# Side-chain changes in a nanobody designed against a Paenibacillus elgii DUF4097 protein

The target is a DUF4097 domain-containing protein from Paenibacillus elgii, possibly a single domain of it. Its site consists mainly of loops rich in glycine and polar residues, with some strand positions. The binder is a 119-residue nanobody (VHH), numbered sequentially rather than by an antibody scheme. All structures and outcomes are computed, and none has been tested experimentally.

Target sequence: MLCACTKLQNIQDLWTKQVNIQKSIKPDQIDTIVLDGNNAETVEITQGNSDEILIHLSGNASSKIADGVNVNAETSANTLTLGIHPLDGSENGVTLSDLNLTIQLPEKRWSSIHAKATHGNLHVARIKTDELLLNTSSGSIKTEKLETGKLELTTKYGAALVSSIQGDSIALQTQTGNIEASDFKAKPSPSIQRTVPLN

Starting nanobody: QVQLVESGGGLVQAGGSLRLSCTASGRTIDDYVMAWFRQAPGKEREFLATVSISGRNTYYMDSVKGRFTISRDKGKNTVYLQMDSLKPEDTAVYYCTALGDPDEDSEYWGQGTQVTVSS

Folding the sequences together gives this model.
């Protein structure tokens, strides 16, 4: 029950509900993760201690959508596709969400991990994969302690930060924001790219 | 349609402070990432800062980090830019922007407010 007796309470507290969704998925033959983190404020992908893929969606969502928010997980061949569902705004445009998505992966070398977050921050740590592709627009991307073949980080209005990486090819792109790379070891020569806005 | 109106600009001495406001009408900006840009005469438009939908995550360009603070008041349909330790090179028209889904090309811009910093 929302308490109206205070009259001084922040109106956003009256329009949101808590979300706490947990799933576990057996990795079986999965070697590829495709994650659509649209409408999450943060997306974190890390190596966990379980032999299962652990997914945790938590935070607050608009009361309009909170009861219908879930994590969609679909497996086809060797690919696990993850997304947050449903995330449609209302016709009035009053949709408040403050969702955090955490994926903990079993320790193994993945073939490919692709993650998007349109307006959210992406954090990937302690992952081994042949290919890691991370894309956001209005958020920052931070990676650390990676072992990859190909690493690509792309954002528009945020930073691309990499530390403690071993990889064959590294591409970092932002239209605005800092590009920082440190503590990397690459057998071939890595490349680091910075995109400056064309005004 | 979102209509953004900036206010709070004006003339201020170097070292001074101003607080810019950006108020939306027509529809809420509570589900948009909000940003501030500026454009000085004869220069390209410069991105300054963003604030997340929740208001808890911010990002600043190095040129303003530590001096400018972006914030939002959820439910008041308003975004702020607190500008401290102002310098003459901060003189510009300041724009508030609602950043939409890149796939829909839905960026909304205000008309701007002038900030002039005298030495």
């Amino acid at each position: 029950m929302l308490c109206a007796c205070t009259k001084l309470q922040n109106i956003q507290d009256l329009w949101t509900k808590q979300v706490n969704i947990q799933k576990s998925i057996k990795p079986d033959q999965i070697d590829t993760i495709v994650l659509d983190g649209n409408n999450a404020e943060t997306v974190e992908i890390t190596q966990g201690n379980s032999d299962e893929i652990l997914i945790h969606l938590s935070g607050n969502a608009s009361s309009k959508i909170a009861d219908g928010v879930n994590v969609n997980a679909e497996t086809s061949a060797n690919t696990l596709t993850l997304g947050i569902h449903p995330l449609d705004g209302s016709e009035n445009g009053v949709t408040l969400s403050d969702l955090n998505l955490t994926i903990q992966l079993p320790e193994k070398r993945w073939s490919s991990i692709h993650a998007k977050a349109t307006h959210g921050n992406l954090h990937v740590a302690r992952i081994k994969t042949d290919e890691l592709l991370l894309n956001t627009s209005s958020g920052s991307i931070k990676t650390e302690k990676l072992e990859t073949g190909k690493l690509e980080l792309t954002t528009k209005y945020g930073a691309a930060l990499v530390s403690s990486i071993q990889g064959d090819s590294i591409a970092l792109q932002t239209q605005t924001g800092n590009i920082e790379a440190s503590d990397f070891k690459a057998k071939p020569s890595p490349s680091i790219q910075r995109t400056v806005p064309l005004n | 349609q979102v209509q953004l109106v900036e206010s709070g600009g004006g003339l201020v001495q170097a070292g001074g402070s101003l607080r810019l406001s950006c108020t939306a009408s027509g529809r809420t900006i509570d589900d948009y990432v909000m940003a501030w840009f500026r454009q000085a005469p004869g220069k390209e438009r410069e991105f300054l800062a963003t604030v997340s939908i929740s208001g808890r995550n911010t990002y600043y360009m190095d040129s303003v980090k530590g001096r400018f603070t972006i914030s939002r008041d959820k439910g008041k349909n308003t975004v702020y830019l607190q500008m401290d330790s102002l310098k003459p090179e901060d003189t510009a028209v300041y724009y508030c922007t609602a950043l939409g889904d890149p796939d829909e090309d839905s960026e909304y811009w205000g008309q701007g407010t002038q900030v002039t910093v005298s030495s």

Each change is made to the nanobody, on the best design so far, and is carried forward only where stated.

## Round 1: Ser52Ala

Ser52Ala is a predicted loss for binding. In CDR2, Ser52 hydrogen-bonds to target Glu41. Alanine lacks the hydroxyl, and the variant has no reliable pose, suggesting that this bond helps anchor the loop.

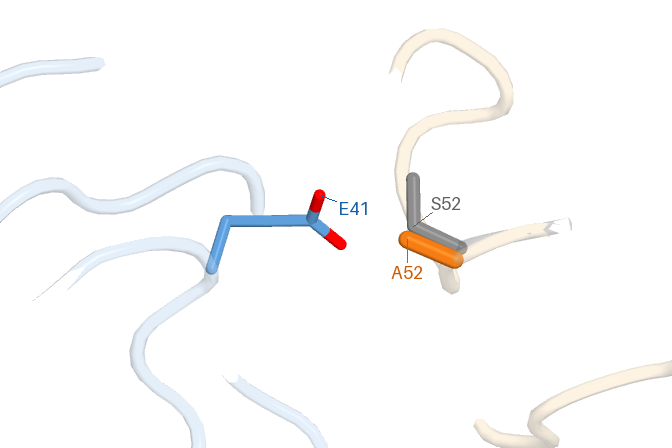
Ser52Ala overlaid on the earlier pose near target Glu41, with the old side chain gray, the new one orange and target residues blue. Each close-up shows one of several predicted models, with close polar atoms joined by dashes; a bond that most other predictions lack is treated as absent in the text.

## Round 2: Leu99His

Predicted binding with Leu99His worsens. Leu99 in CDR3 rests against target Tyr157, whereas the histidine variant cannot be placed confidently. A polar ring probably suits this hydrophobic contact less well.

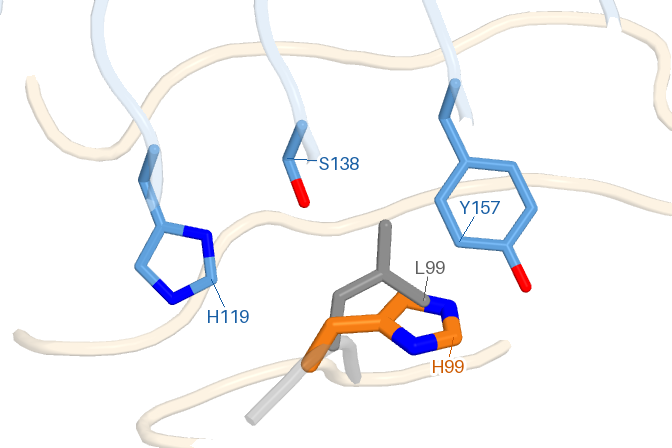
Leu99His overlaid on the earlier pose, with target His119, Ser138 and Tyr157.

## Round 3: Ile53Tyr

The binder bearing Ile53Tyr is predicted to perform like the best design so far. Ile53 in CDR2 only grazes target Glu41 and Ser97. Tyrosine lies against Ser97 and His119, so a ring fits, though without evident benefit.

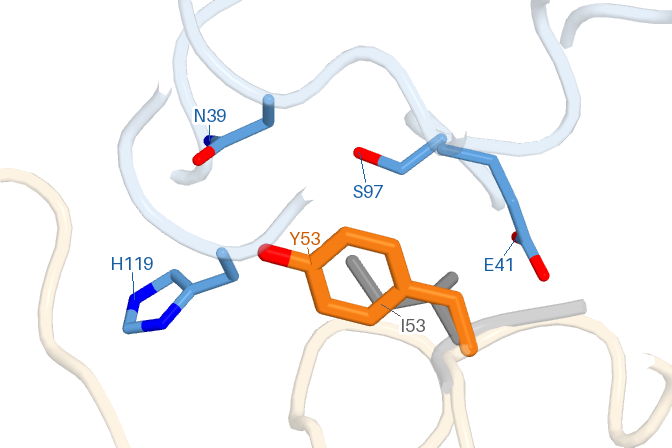
Ile53Tyr with target Asn39, Glu41, Ser97 and His119.

## Round 4: Gly100Leu

Gly100Leu is a computed loss for binding. Gly100 in CDR3 lightly brushes target His119, and leucine leaves the pose uncertain. The loop may need glycine's small size or backbone freedom.

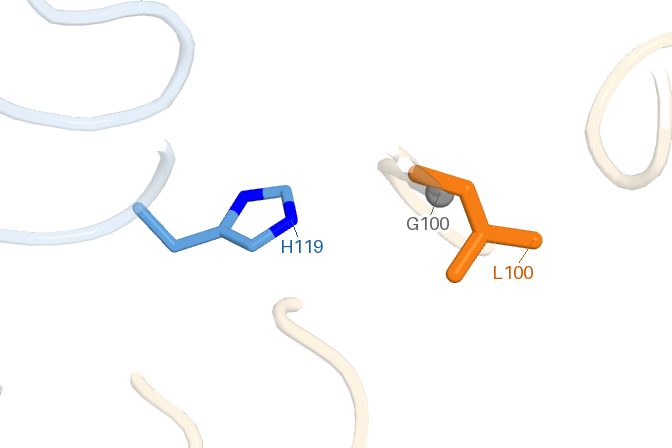
Gly100Leu overlaid on the earlier pose beside target His119.

## Round 5: Ser52Arg

Modelled binding with Ser52Arg worsens, and no dependable pose emerges. Arginine could in principle pair with target Glu41, but is probably too long to replace serine's close hydrogen bond.

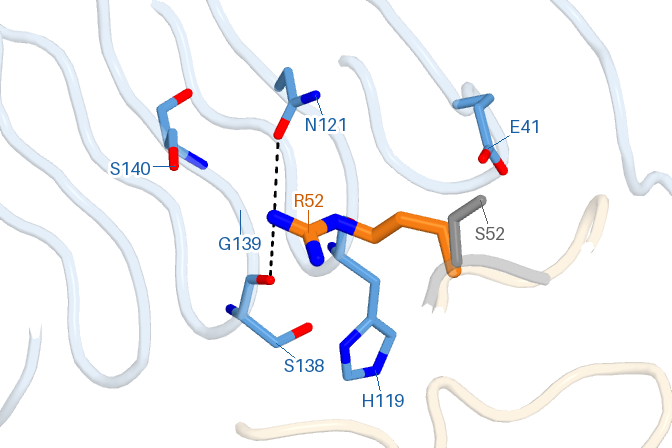
Ser52Arg with target Glu41, His119, Asn121 and Ser138 to Ser140.

## Round 6: Ser54His

The binder bearing Ser54His is predicted to underperform the best design so far. Ser54 in CDR2 hydrogen-bonds to target Glu41 through both backbone and side chain, and sits against Asp98. The histidine variant has no settled placement, perhaps because its ring crowds this arrangement.

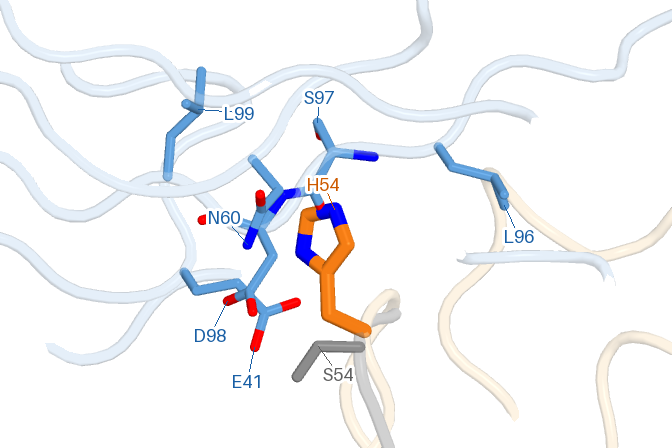
Ser54His overlaid on the earlier pose, with target Glu41, Asn60 and Leu96 to Leu99.

## Round 7: Pro102Ala

Pro102Ala is predicted to be binding-neutral. Pro102 in CDR3 packs against target Thr118, while alanine only skims Thr118 and Ser137. Neither proline's rigidity nor its closer contact appears essential.

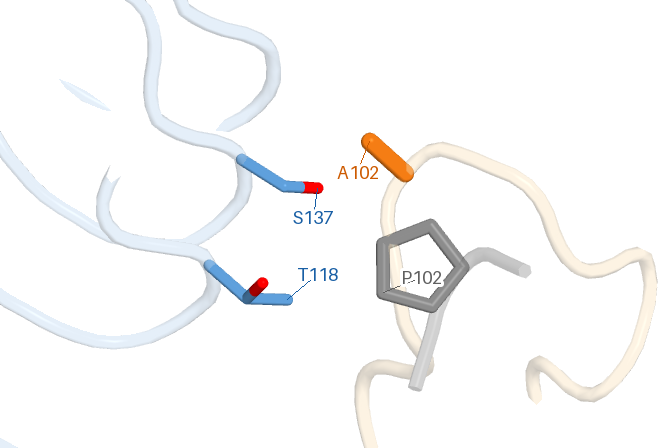
Pro102Ala with target Thr118 and Ser137.

## Round 8: Ile53Ser/Ser54Asp/Tyr59Val

Predicted binding with Ile53Ser/Ser54Asp/Tyr59Val worsens, and the pose becomes unreliable. Within CDR2, serine shrinks a marginal contact, and aspartate brings negative charge toward target Glu41 and Asp98. Valine removes the tyrosine that covers target Gly158, Ala159 and Gly177 and hydrogen-bonds to the Asn178 backbone. Repulsion and lost packing are both plausible, but cannot be separated.

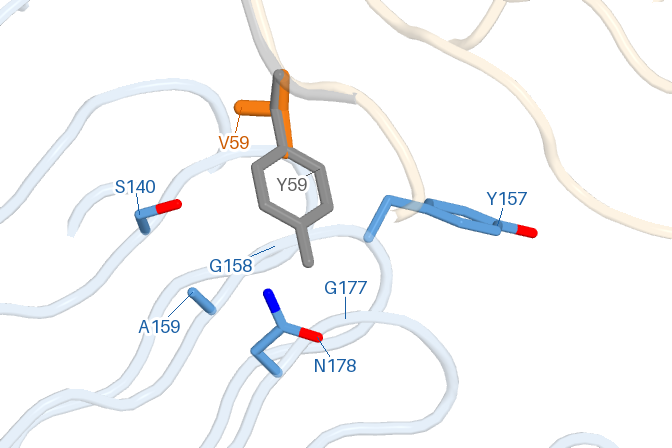
Tyr59Val overlaid on the earlier pose, with target Ser140, Tyr157 to Ala159, Gly177 and Asn178.

## Round 9: Asp101Val

The binder bearing Asp101Val falls below the best design so far in predicted binding and lacks a trustworthy pose. Asp101 in CDR3 makes only glancing contact with target Thr118 and His119, so the contacts do not explain the loss.

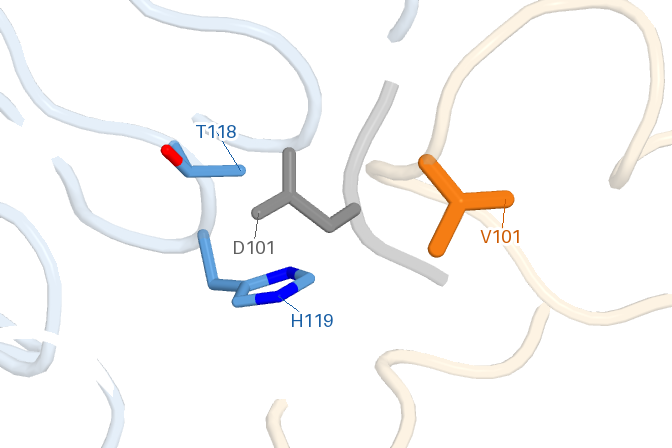
Asp101Val with target Thr118 and His119.

## Round 10: Ser52Lys

Ser52Lys is a predicted loss for binding, again without a convincing pose. Together with alanine and arginine, it suggests that target Glu41 needs a short hydrogen-bond donor here, for which positive charge is no substitute.

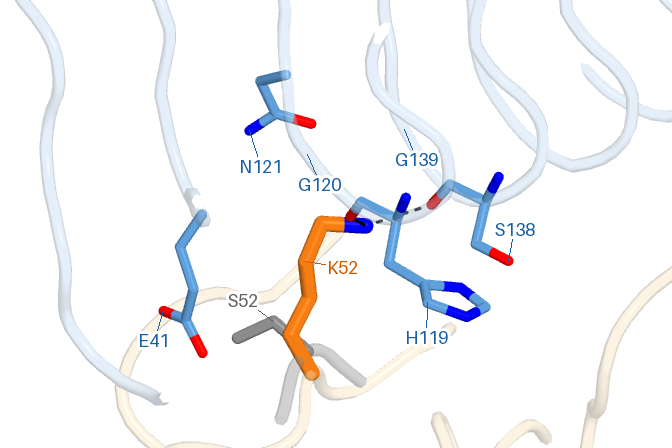
Ser52Lys with target Glu41, His119 to Asn121, Ser138 and Gly139.

## Round 11: Ser54Arg

Computed binding with Ser54Arg worsens, and the variant's placement is uncertain. Although target Glu41 and Asp98 are acidic, a long cation apparently cannot reproduce serine's compact hydrogen bonding.

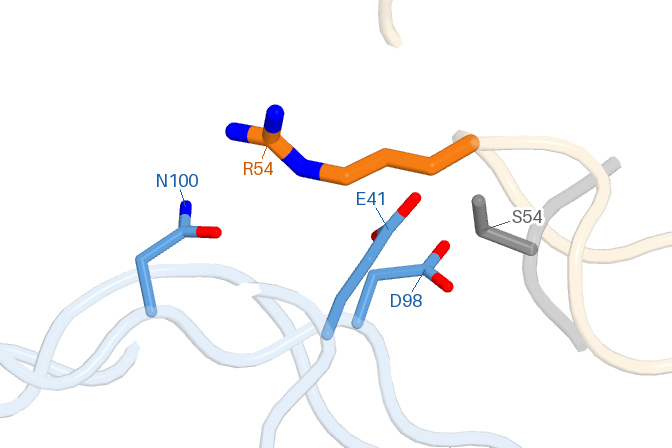
Ser54Arg with target Glu41, Asp98 and Asn100.

## Round 12: Ser54Thr

The binder bearing Ser54Thr is predicted to trail the best design so far. Threonine keeps a hydroxyl that could reach target Glu41, yet yields no secure pose. Even an added methyl group may disturb the fit or the loop's shape.

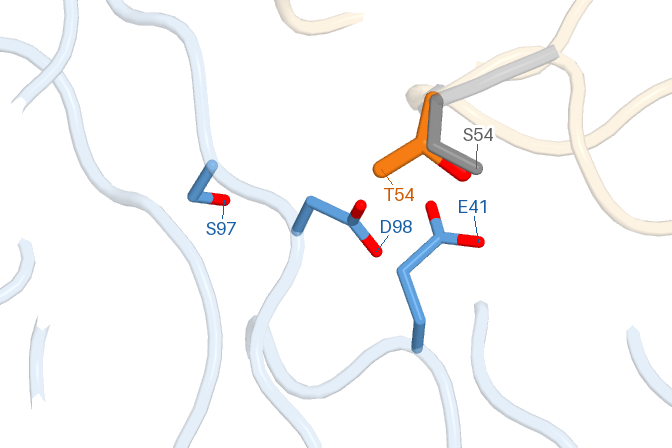
Ser54Thr overlaid on the earlier pose, with target Glu41, Ser97 and Asp98.

## Round 13: Asp31Asn

Asp31Asn is a predicted gain for binding and is carried forward. Asp31 in CDR1 hardly reaches target Gly93 and Thr95. Asparagine hydrogen-bonds to the Val94 backbone and to Thr95, against which it also packs. The likely advantage is that an amide, unlike a carboxylate, can donate hydrogen bonds.

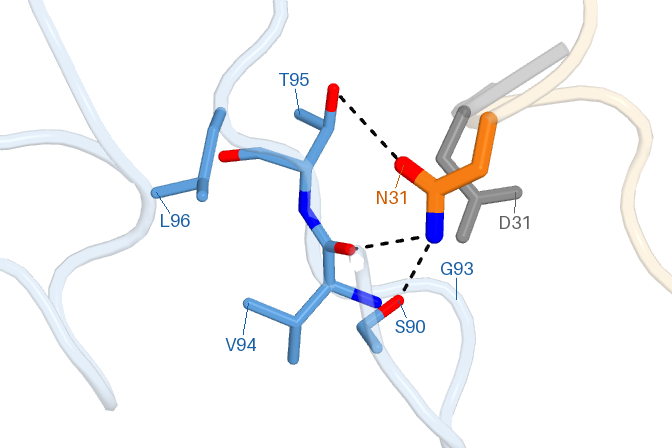
Asp31Asn with target Ser90 and Gly93 to Leu96.

## Round 14: Ile53Arg

Predicted binding with Ile53Arg improves, and the change is kept. In the Asn31 design, Ile53 lies against target Ser97 and His119 and makes a backbone hydrogen bond to Glu41. Arginine retains only the packing, so direct contacts do not explain the gain. Its charge may complement the nearby acidic surface.

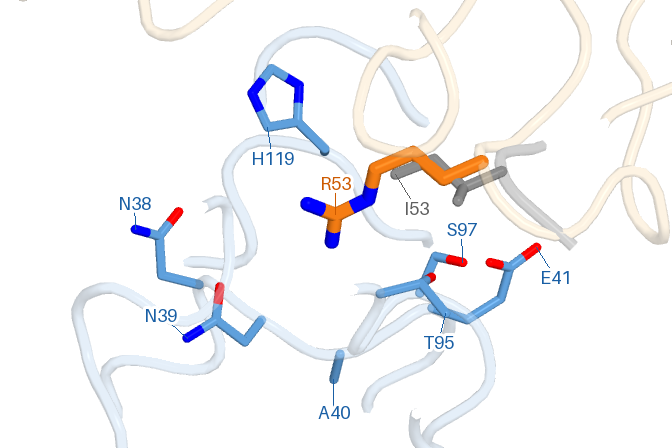
Ile53Arg with target Asn38 to Glu41, Thr95, Ser97 and His119.

## Round 15: Arg53Leu

The binder bearing Arg53Leu is predicted to underperform the best design so far. Leucine also packs against target Ser97 and His119, but the hydrogen bond from nanobody Lys74 to Ser97 disappears. Since isoleucine, tyrosine and leucine all make this packing, arginine probably offers something more, perhaps its charge.

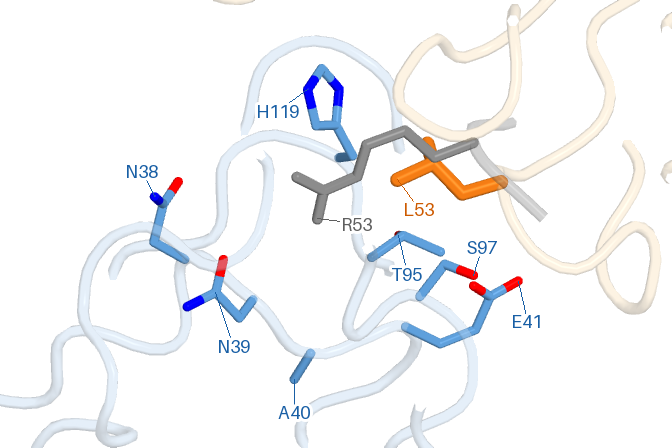
Arg53Leu with target Asn38 to Glu41, Thr95, Ser97 and His119.

## Round 16: Glu107Leu

Glu107Leu is a large predicted loss for binding. Glu107 in CDR3 forms a salt bridge with target Lys156 and both hydrogen-bonds to and packs against Tyr157. Leucine keeps only the packing, and nanobody Arg53 and Lys74 lose their contacts with target Ser97. A hydrophobic residue in place of an acid near Lys156 may unsettle the wider interface.

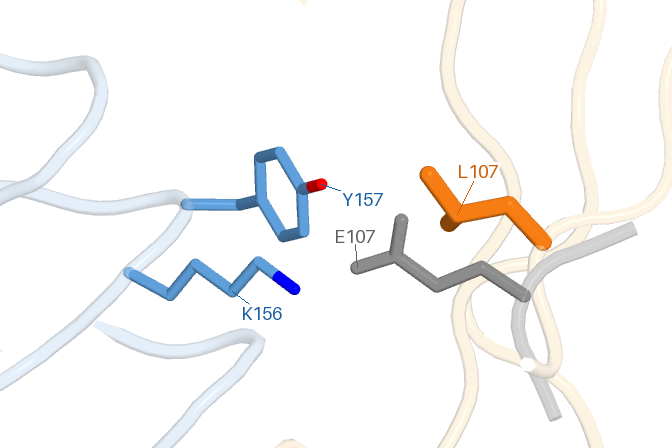
Glu107Leu with target Lys156 and Tyr157.

## Round 17: Thr50Phe/Tyr59Phe/Glu107Asp

Modelled binding with Thr50Phe/Tyr59Phe/Glu107Asp improves, and the whole set is kept. In CDR2, Thr50 scarcely meets target Tyr157, whereas phenylalanine covers Ser138, Gly139 and Tyr157. Phe59 stays against target Gly158 and Gly177 but gives up the Ala159 contact and the Asn178 hydrogen bond. Asp107 remains acidic but has no persistent target contact.

Elsewhere, nanobody Gly100 gains a backbone hydrogen bond to target His119, while Met61 leaves target Gly177 and Lys74 loses its bond to target Ser97. The added aromatic packing may outweigh these losses, but no single change can be credited.

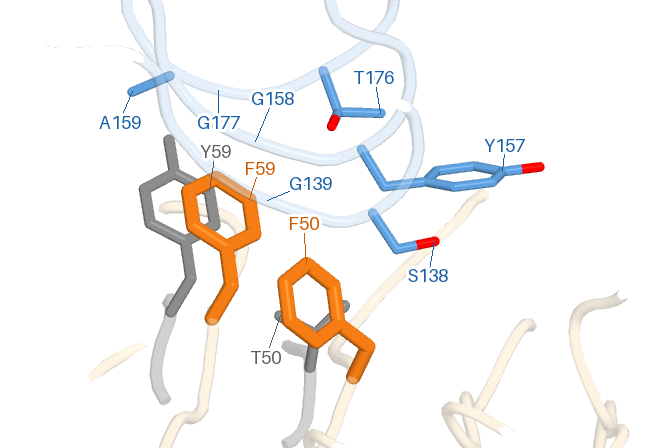
Tyr59Phe and Thr50Phe with target Ser138, Gly139, Tyr157 to Ala159, Thr176 and Gly177.

## The resulting design and the target's preferences

The best design overall carries Asp31Asn/Thr50Phe/Ile53Arg/Tyr59Phe/Glu107Asp. It is predicted to bind far better than the starting nanobody, with a confidently modelled interface.

Final nanobody: QVQLVESGGGLVQAGGSLRLSCTASGRTIDNYVMAWFRQAPGKEREFLAFVSRSGRNTFYMDSVKGRFTISRDKGKNTVYLQMDSLKPEDTAVYYCTALGDPDEDSDYWGQGTQVTVSS

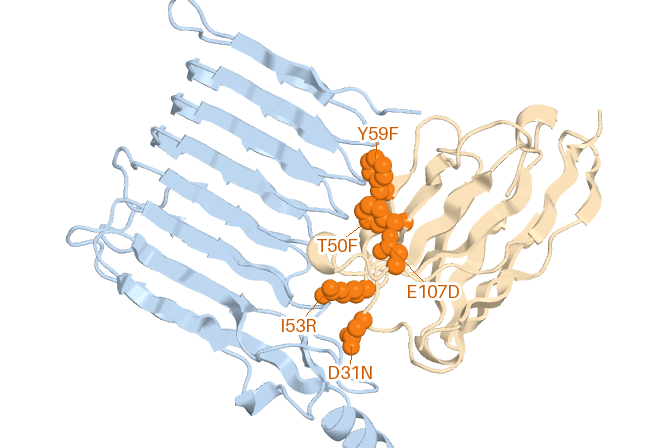
The final complex, with the target pale blue, the nanobody pale orange and side chains differing from the start as orange spheres.

The predictions favor short hydrogen-bond donors around target Glu41, supplied by nanobody Ser52, Ser54 and Asn57, with Arg56 forming a salt bridge to target Asp98. They also favor hydrophobic cover for target Tyr157 from nanobody Phe37, Phe47, Phe50 and Leu99, with Phe59 over the adjacent glycines. Nanobody position 31 suits an amide, which in the final model bonds to the backbone of target Gly89 and Val94. Position 53 does best with arginine, although it has no clear contact in that model.

In CDR3, the predictions favor retaining Gly100 against target His119 and Asp101 beside it, while position 102 tolerates alanine. An acid at 107 appears preferable to leucine, though the final design does without its salt bridge to target Lys156. The changes to avoid are replacing either serine at 52 or 54, even with a cation, and introducing histidine at 99, bulk at 100, valine at 101 or leucine at 53 or 107.